User: The target is the flagellar hook-basal body complex protein FliE, from Enterobacterales.

Target sequence: MEKGANNLSFSQVLNGAIKSVDQLQHVASEKQTAMDMGISDDLTGTMLASQKASVAFSAMVQVRNKLTSALDDVMNTAL

Starting minibinder: MSEEPEKLAKEIEEIAKELLEALEKTYGDPERIEAIEKKLETMMKEVEDVEDAPGVTDPTPKLIVKAFLAMPKYLLEA

The two are predicted to dock like this:
């Protein structure tokens, strides 16, 4: 591991992940809005985009929850 | 409902920093260090299982898992 490495540092990996999730959510939101307004009838494409965004966001939520649980265990267990 | 990935990412970064600081405070206590390592290992396996879910083709969960693998406390500070 390297100090200031571009591809493997925690901050850079997290930024890449956040950009991917944000883009997936944006695409899904646009498709859902178009369907809500009656402009689009692409149900399959809208559901697929929504599922991809939901799974990506859920992975980040799970990371946050597990880090919180680990921190809580450190603060409580034998400490 | 819309979620804010940028806000979630900041929370993750802050928690990871707090966890690293907590690990430094437990330095020299092998039982505490081992317990934390097992918890992190379990967490990484559970995130990998999400990557294998049907319909998931994006590398985002893999990137998060790689960030965890880069978190050994003494290597992050070097």
């Amino acid at each position: 591991m390297e100090k200031g490495a571009n591809n493997l540092s925690f901050s850079q990996v997290l930024n890449g992940a956040i950009k991917s999730v944000d883009q997936l959510q944006h695409v899904a939101s646009e498709k859902q809005t178009a369907m809500d307004m009656g402009i689009s009838d692409d149900l399959t494409g809208t559901m697929l985009a929504s599922q991809k965004a939901s799974v990506a966001f859920s992975a980040m939520v799970q990371v946050r929850n597990k880090l919180t649980s680990a921190l809580d265990d450190v603060m409580n267990t034998a400490l | 409902m819309s979620e804010e990935p940028e806000k979630l990412a900041k929370e993750i970064e802050e928690i990871a920093k707090e966890l690293l600081e907590a690990l430094e405070k437990t330095y020299g206590d092998p039982e505490r260090i081992e317990a934390i390592e097992k918890k992190l290992e379990t967490m990484m396996k559970e995130v990998e299982d999400v990557e294998d879910a049907p319909g998931v083709t994006d590398p985002t969960p893999k990137l998060i898992v790689k960030a965890f693998l880069a978190m050994p406390k003494y290597l992050l500070e070097a």

Advisor: All structures and binding effects discussed here are computed, not measured.

User: What happens on mutating binder arginine 32 to isoleucine and phenylalanine 68 to isoleucine?

Advisor: Arg32 grazes target Thr77 and Ala78, while Phe68 rests against target Val63 and Leu67. The pair is predicted to be neutral, so the starting design remains the template for further mutations. The mutant cannot be placed reliably on FliE, leaving its contacts unknown.

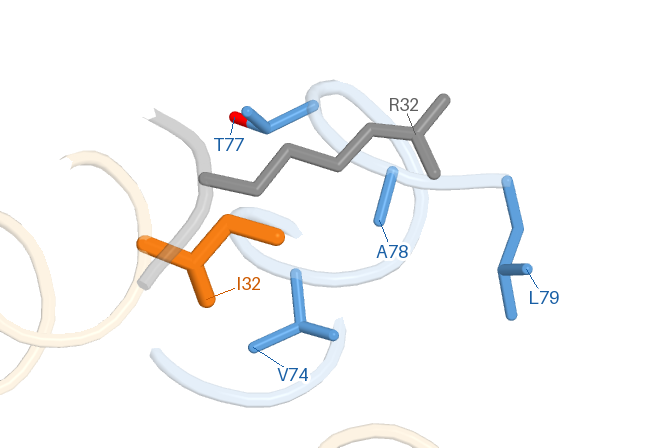
Arginine 32 to isoleucine, with the old side chain gray, the new one orange, and target Val74, Thr77, Ala78 and Leu79 blue. Here and below, any dashes link polar atoms that lie close in one sampled model; the description keeps to bonds found in a majority of the models.

User: What about arginine 32 to serine with methionine 43 to glutamate?

Advisor: Arg32 skims the target's C-terminal end, and Met43 lies against target Lys66. Computed binding stays about level, and the template is kept. Glutamate could in principle pair with that lysine, but there is no dependable pose to show it.

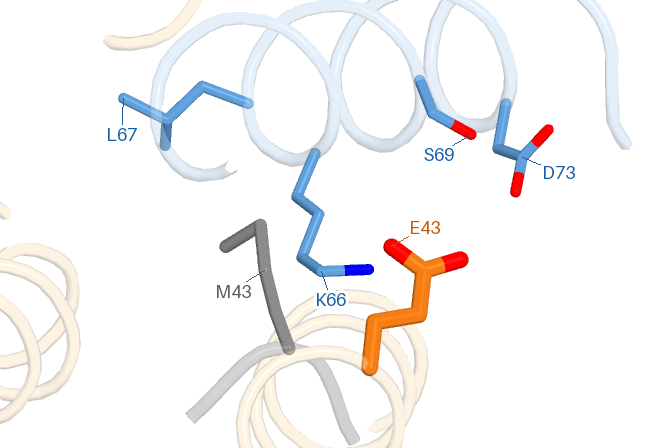
Methionine 43 to glutamate, overlaid on the template's pose beside target Lys66, Leu67, Ser69 and Asp73.

User: And leucine 8 to phenylalanine with alanine 70 to tyrosine?

Advisor: Binder Leu8, in helix 1, nestles among target Phe57, Met60, Val61 and Arg64; binder Ala70 just reaches the target's own Leu8. This mutant is predicted to bind more weakly. Its placement is uncertain, though either ring might crowd the interface.

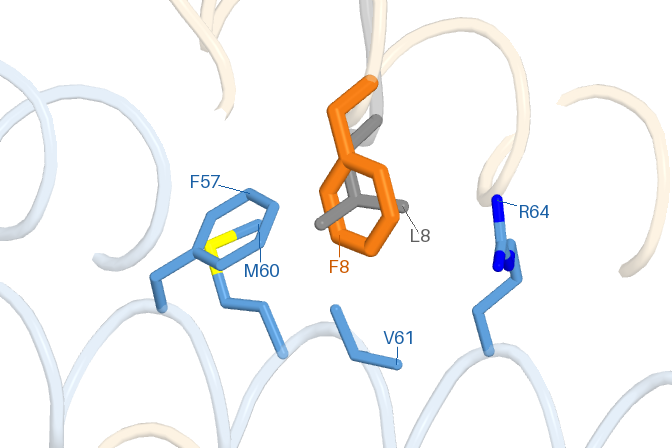
Leucine 8 to phenylalanine, with target Phe57, Met60, Val61 and Arg64.

User: How does leucine 8 to lysine fare alongside isoleucine 15 to alanine?

Advisor: Binder Leu8 occupies that largely hydrophobic patch, and Ile15 meets target Arg64 and Leu67. Predicted affinity is lower. No reliable pose emerges, but a positive charge near target Arg64 and lost bulk at binder position 15 are both plausible costs.

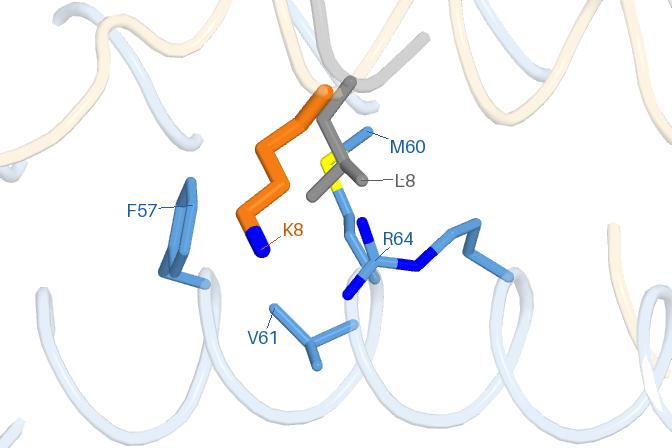
Leucine 8 to lysine, overlaid on the template's pose among target Phe57, Met60, Val61 and Arg64.

User: What does threonine 42 to arginine do?

Advisor: Thr42, in helix 2, has no lasting contact with FliE. The modelled interaction is essentially unchanged, so the template stands. Binder Leu23 picks up target Val74, but the arginine finds no steady partner, which probably explains the indifference.

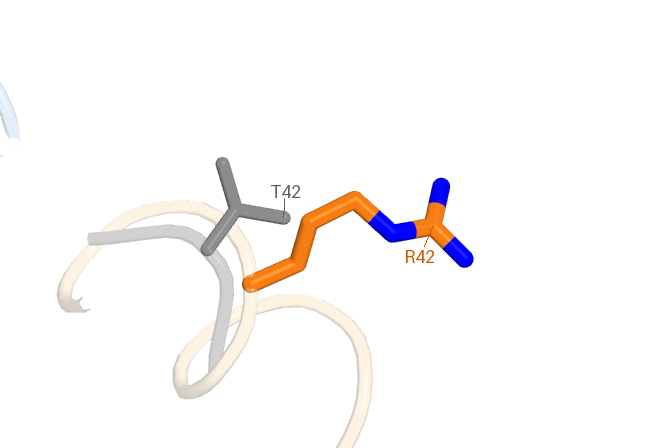
Threonine 42 to arginine, with no target residue near enough to draw.

User: What about isoleucine 12 to valine, glutamate 13 to tyrosine and alanine 78 to isoleucine?

Advisor: Ile12 sits among target Leu14, Met60, Val63 and Arg64. Glu13 hydrogen-bonds to target Ser11, and binder Ala78 has no regular partner. The combination is predicted to be deleterious. Without a trustworthy pose, looser packing by the shorter valine and loss of the hydrogen bond are only possibilities.

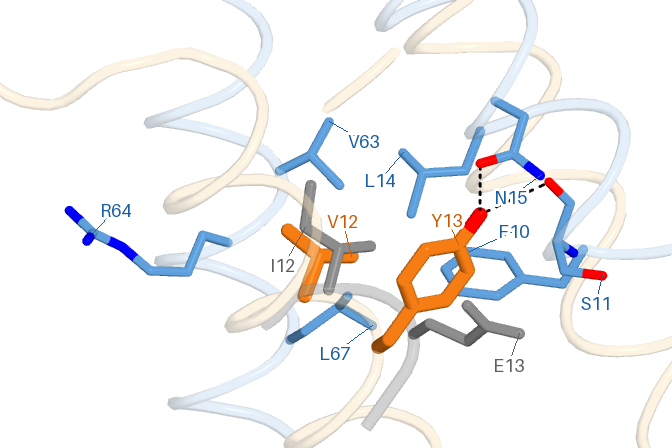
Isoleucine 12 to valine and glutamate 13 to tyrosine, near target Phe10, Ser11, Leu14, Val63 and Arg64.

User: And isoleucine 15 to glutamine?

Advisor: Ile15 reaches from helix 1 to target Arg64 and Leu67. Computed binding goes down, leaving the starting design as the template. The new contacts are unresolved, but this single mutation suggests that a polar amide is a poor substitute for hydrophobic packing here.

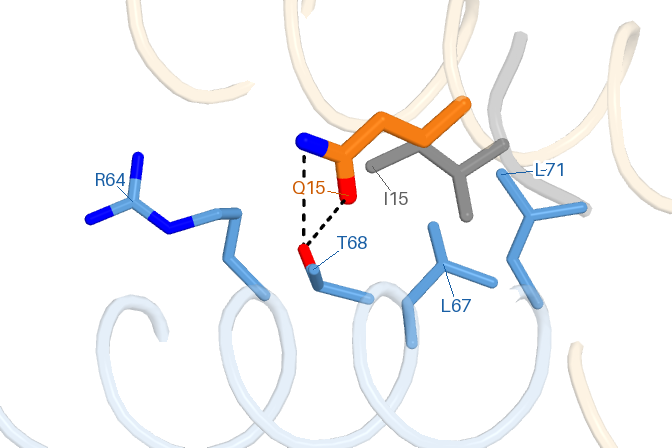
Isoleucine 15 to glutamine, with target Arg64, Leu67, Thr68 and Leu71.

User: Suppose threonine 42 to arginine comes with valine 50 to isoleucine and aspartate 58 to leucine?

Advisor: Thr42 is off the interface. In the binder's loop, Val50 brushes target Val55, Ala59 and Gln62, and Asp58 hardly reaches target Leu24. Computed binding goes up, and this mutant becomes the template.

Ile50 settles against target Ala59 and Gln62, and Leu58 against target Ala17, Ser20 and Ala56. The binder shifts, gaining contact with target Thr68 while its Ile12 leaves target Met60. Since Arg42 is predicted to be neutral alone and still lacks a partner, added hydrophobic packing by the loop is the likely cause, though neither loop mutation is isolated.

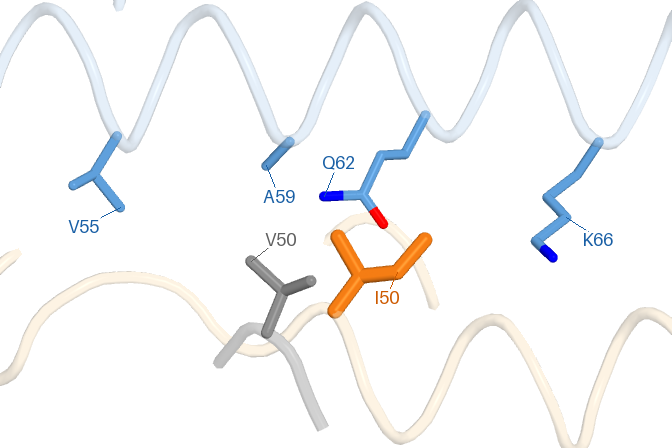
Valine 50 to isoleucine, with target Val55, Ala59, Gln62 and Lys66.

User: What does methionine 43 to leucine do?

Advisor: Met43, in helix 2, now lies against target Lys66 and Leu67. The mutant is predicted to bind more tightly and takes over as the template.

Leu43 touches target Lys66 and Ala70. Elsewhere, binder Ile50 gains target Val63, although binder Glu46 loses its salt bridge to target Lys66. The branched, less flexible leucine may fit this helical surface with less freedom to give up than methionine.

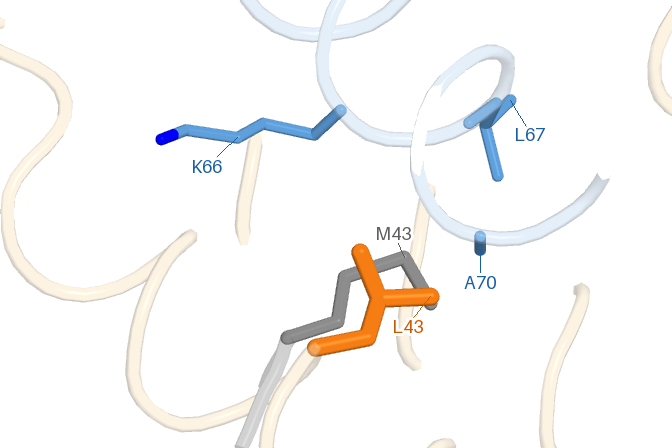
Methionine 43 to leucine, with target Lys66, Leu67 and Ala70.

User: How about proline 5 to glutamate, glutamate 13 to isoleucine and glutamate 18 to methionine?

Advisor: Pro5, at the start of helix 1, tucks against target Ile18, Val21, Asp22, Gln25 and Phe57. Glu13 touches target Leu14, and Glu18 target Leu71. The modelled interaction gets weaker, so the template stays.

Binder Ile13 and Met18 keep the same partners. Glu5, however, retains only target Asp22 and Phe57, and brings its negative charge close to that aspartate. Repulsion and lost packing are plausible causes, though the three mutations are not separated.

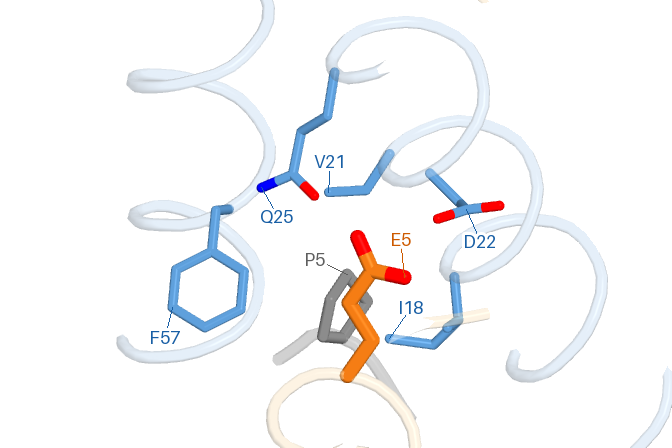
Proline 5 to glutamate, with target Ile18, Val21, Asp22, Gln25 and Phe57.

User: And glutamate 4 to lysine, proline 5 to serine and leucine 19 to phenylalanine?

Advisor: Glu4 grazes target Phe57, Pro5 fills the patch just described, and Leu19 meets target Ala70, Leu71 and Val74. Predicted affinity is about the same, and the template is unchanged.

Lys4 leans on target Phe57, Ser5 trades proline's packing for a hydrogen bond to target Gln25, and Phe19 keeps leucine's partners. Binder Met1 and Ser2 also engage target Asp22, with Met1 reaching target Ile18. These gains may offset the lost packing.

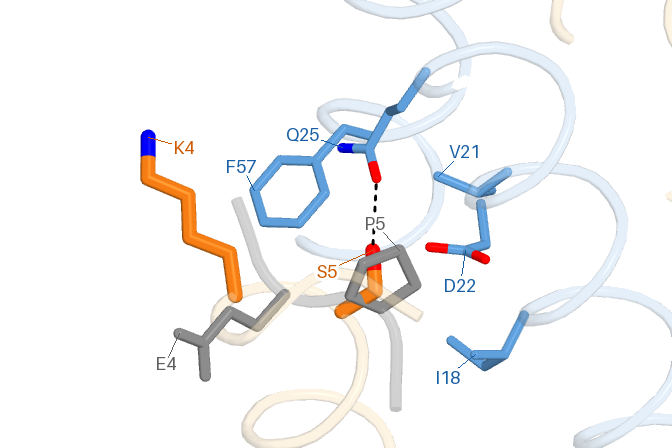
Proline 5 to serine and glutamate 4 to lysine, with target Ile18, Val21, Asp22, Gln25 and Phe57.

User: What if leucine 19 to phenylalanine is paired with leucine 63 to aspartate?

Advisor: Leu19 faces target Ala70, Leu71 and Val74, while Leu63, in helix 3, rests on target Val13. This pair is predicted to be beneficial, and both mutations enter the template.

Phe19 covers target Leu71 and Val74, whereas Asp63 scarcely reaches target Val13. Binder Ile15 gains target Leu71, binder Lys39 hydrogen-bonds to target Thr77, and binder Glu46 recovers its salt bridge. Better seating of the helices may explain the gain, but neither mutation can take the credit alone.

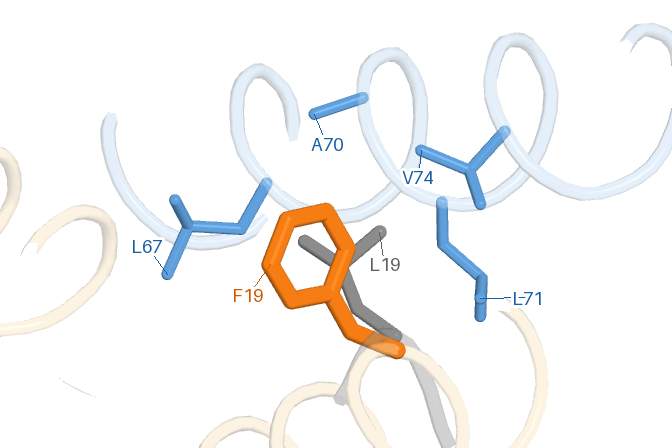
Leucine 19 to phenylalanine, with target Leu67, Ala70, Leu71 and Val74.

User: What comes of alanine 9 to tyrosine with proline 54 to glutamate?

Advisor: Ala9, in helix 1, sits against target Ile18, and Pro54, in the loop, skims target Lys52. Computed binding goes down sharply, and neither mutation is kept.

Tyr9 contacts target Ile18, Val21 and Met60, and Glu54 meets target Val55. But the binder shifts, and its Pro5 loses target Ile18 and Val21. The ring probably takes more room than this site offers, displacing neighbouring packing, although Glu54 may contribute.

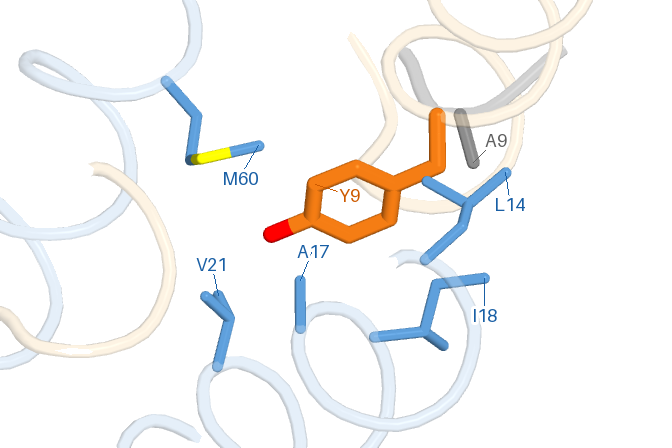
Alanine 9 to tyrosine, with target Leu14, Ala17, Ile18, Val21 and Met60.

User: And isoleucine 12 to glutamine, alanine 16 to glutamine and glutamate 46 to leucine?

Advisor: Ile12 touches target Phe10, Leu14 and Arg64, Ala16 also meets target Phe10, and Glu46 forms a salt bridge with target Lys66. This mutant is predicted to bind far more weakly, so the template holds. Its pose is uncertain. Two polar amides facing a hydrophobic surface, together with removal of a charge pair, could account for the drop.

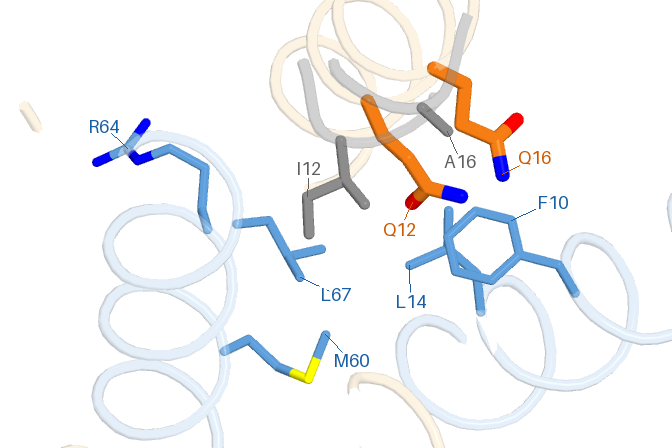
Isoleucine 12 and alanine 16 to glutamine, overlaid on the template's pose near target Phe10, Leu14, Met60, Arg64 and Leu67.

User: How does isoleucine 36 to serine fare with alanine 53 to valine?

Advisor: Ile36, in helix 2, lies on target Val74 and Thr77, and Ala53, in the loop, on target Lys52 and Val55. Predicted affinity is lower, and the template is retained. Ser36 only brushes target Val74, while Val53 moves onto target Ala56. Lost hydrophobic cover at position 36 seems a likely cost, though the valine may matter too.

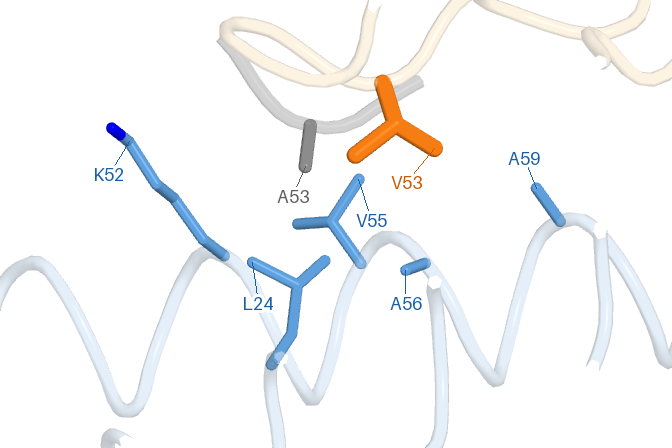
Alanine 53 to valine, with target Leu24, Lys52, Val55, Ala56 and Ala59.

User: What about alanine 22 to valine with arginine 32 to lysine?

Advisor: Ala22, in helix 1, only just reaches target Val74, Met75 and Ala78. Arg32 now rests on target Ala78 and hydrogen-bonds to the backbone of target Ala78 and Leu79. The modelled interaction gets stronger, making this mutant the template.

Val22 makes fuller contact with target Val74 and Met75, and Lys32 keeps the packing and hydrogen bond at target Ala78. Valine plausibly fills a small hydrophobic gap, but its effect is not separated from the lysine's.

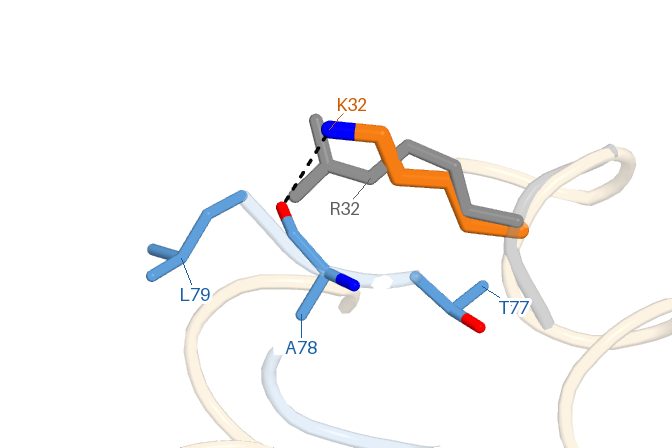
Arginine 32 to lysine, with target Thr77, Ala78 and Leu79.

User: And proline 5 to valine, alanine 9 to glycine and glycine 55 to valine?

Advisor: Pro5 meets target Ile18, Val21, Asp22, Gln25 and Phe57, Ala9 touches target Leu14 and Ile18, and Gly55 has no lasting partner. Together the mutations are predicted to be deleterious and are not kept.

Val5 loses target Asp22 and Gln25, Gly9 hardly reaches alanine's partners, and binder Val55 stays off the interface. Thinner packing and glycine's tendency to loosen a helix may both contribute.

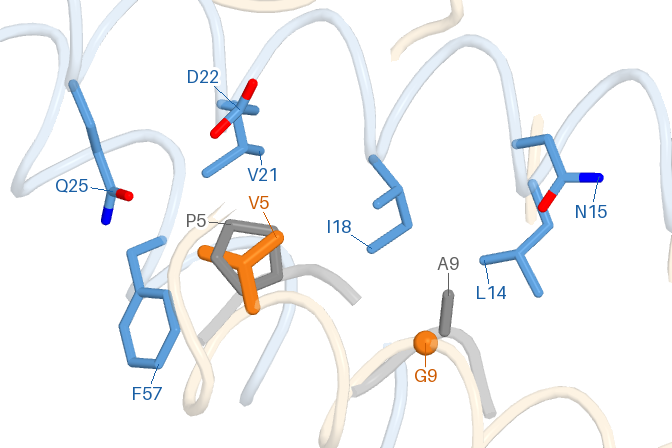
Proline 5 to valine and alanine 9 to glycine, near target Leu14, Ile18, Val21, Asp22, Gln25 and Phe57.

User: Which design is best overall?

Advisor: The last template, which is predicted to bind far more tightly than the start and has a confidently modelled interface. Its new residues are Phe19, Val22, Lys32, Arg42, Leu43, Ile50, Leu58 and Asp63.

Final minibinder: MSEEPEKLAKEIEEIAKEFLEVLEKTYGDPEKIEAIEKKLERLMKEVEDIEDAPGVTLPTPKDIVKAFLAMPKYLLEA

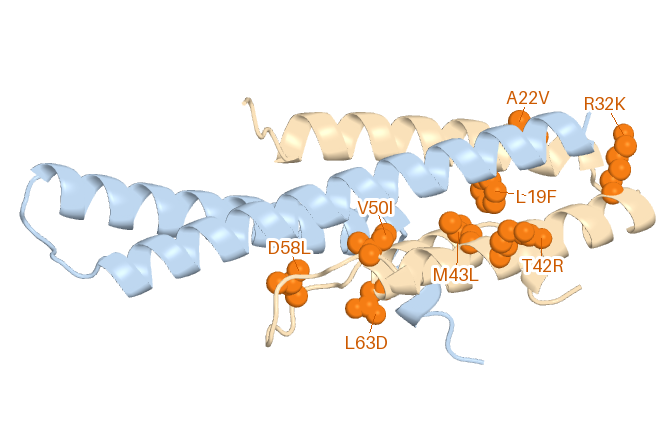
The final complex, with FliE pale blue, the binder pale orange, and side chains that differ from the start as orange spheres.

User: What does FliE want from a binder?

Advisor: The predictions favor a closely fitted hydrophobic stripe along binder helix 1. Pro5 and Leu8 sit by target Phe57; small Ala9 and Ala16 flank Ile12 over target Phe10, Leu14 and Ile18; and Ile15, Phe19 and Val22 cover target Leu67, Leu71, Val74 and Met75.

They also favor aliphatic side chains at binder positions 36 and 43 in helix 2 and, as a pair, at 50 and 58 in the loop. Binder Ile64, Ala67, Phe68 and Met71 gather around target Phe10, although a mutant with isoleucine at 68 is predicted to be neutral. At the edge, binder Lys32 and Lys39 donate hydrogen bonds to target Ala78 and Thr77.

The things to avoid, inferred mostly from combined mutations, are polar groups at binder positions 12, 15, 16 and 36, aromatic rings at 8 and 9, glycine at 9, and like charges beside target Asp22 or Arg64.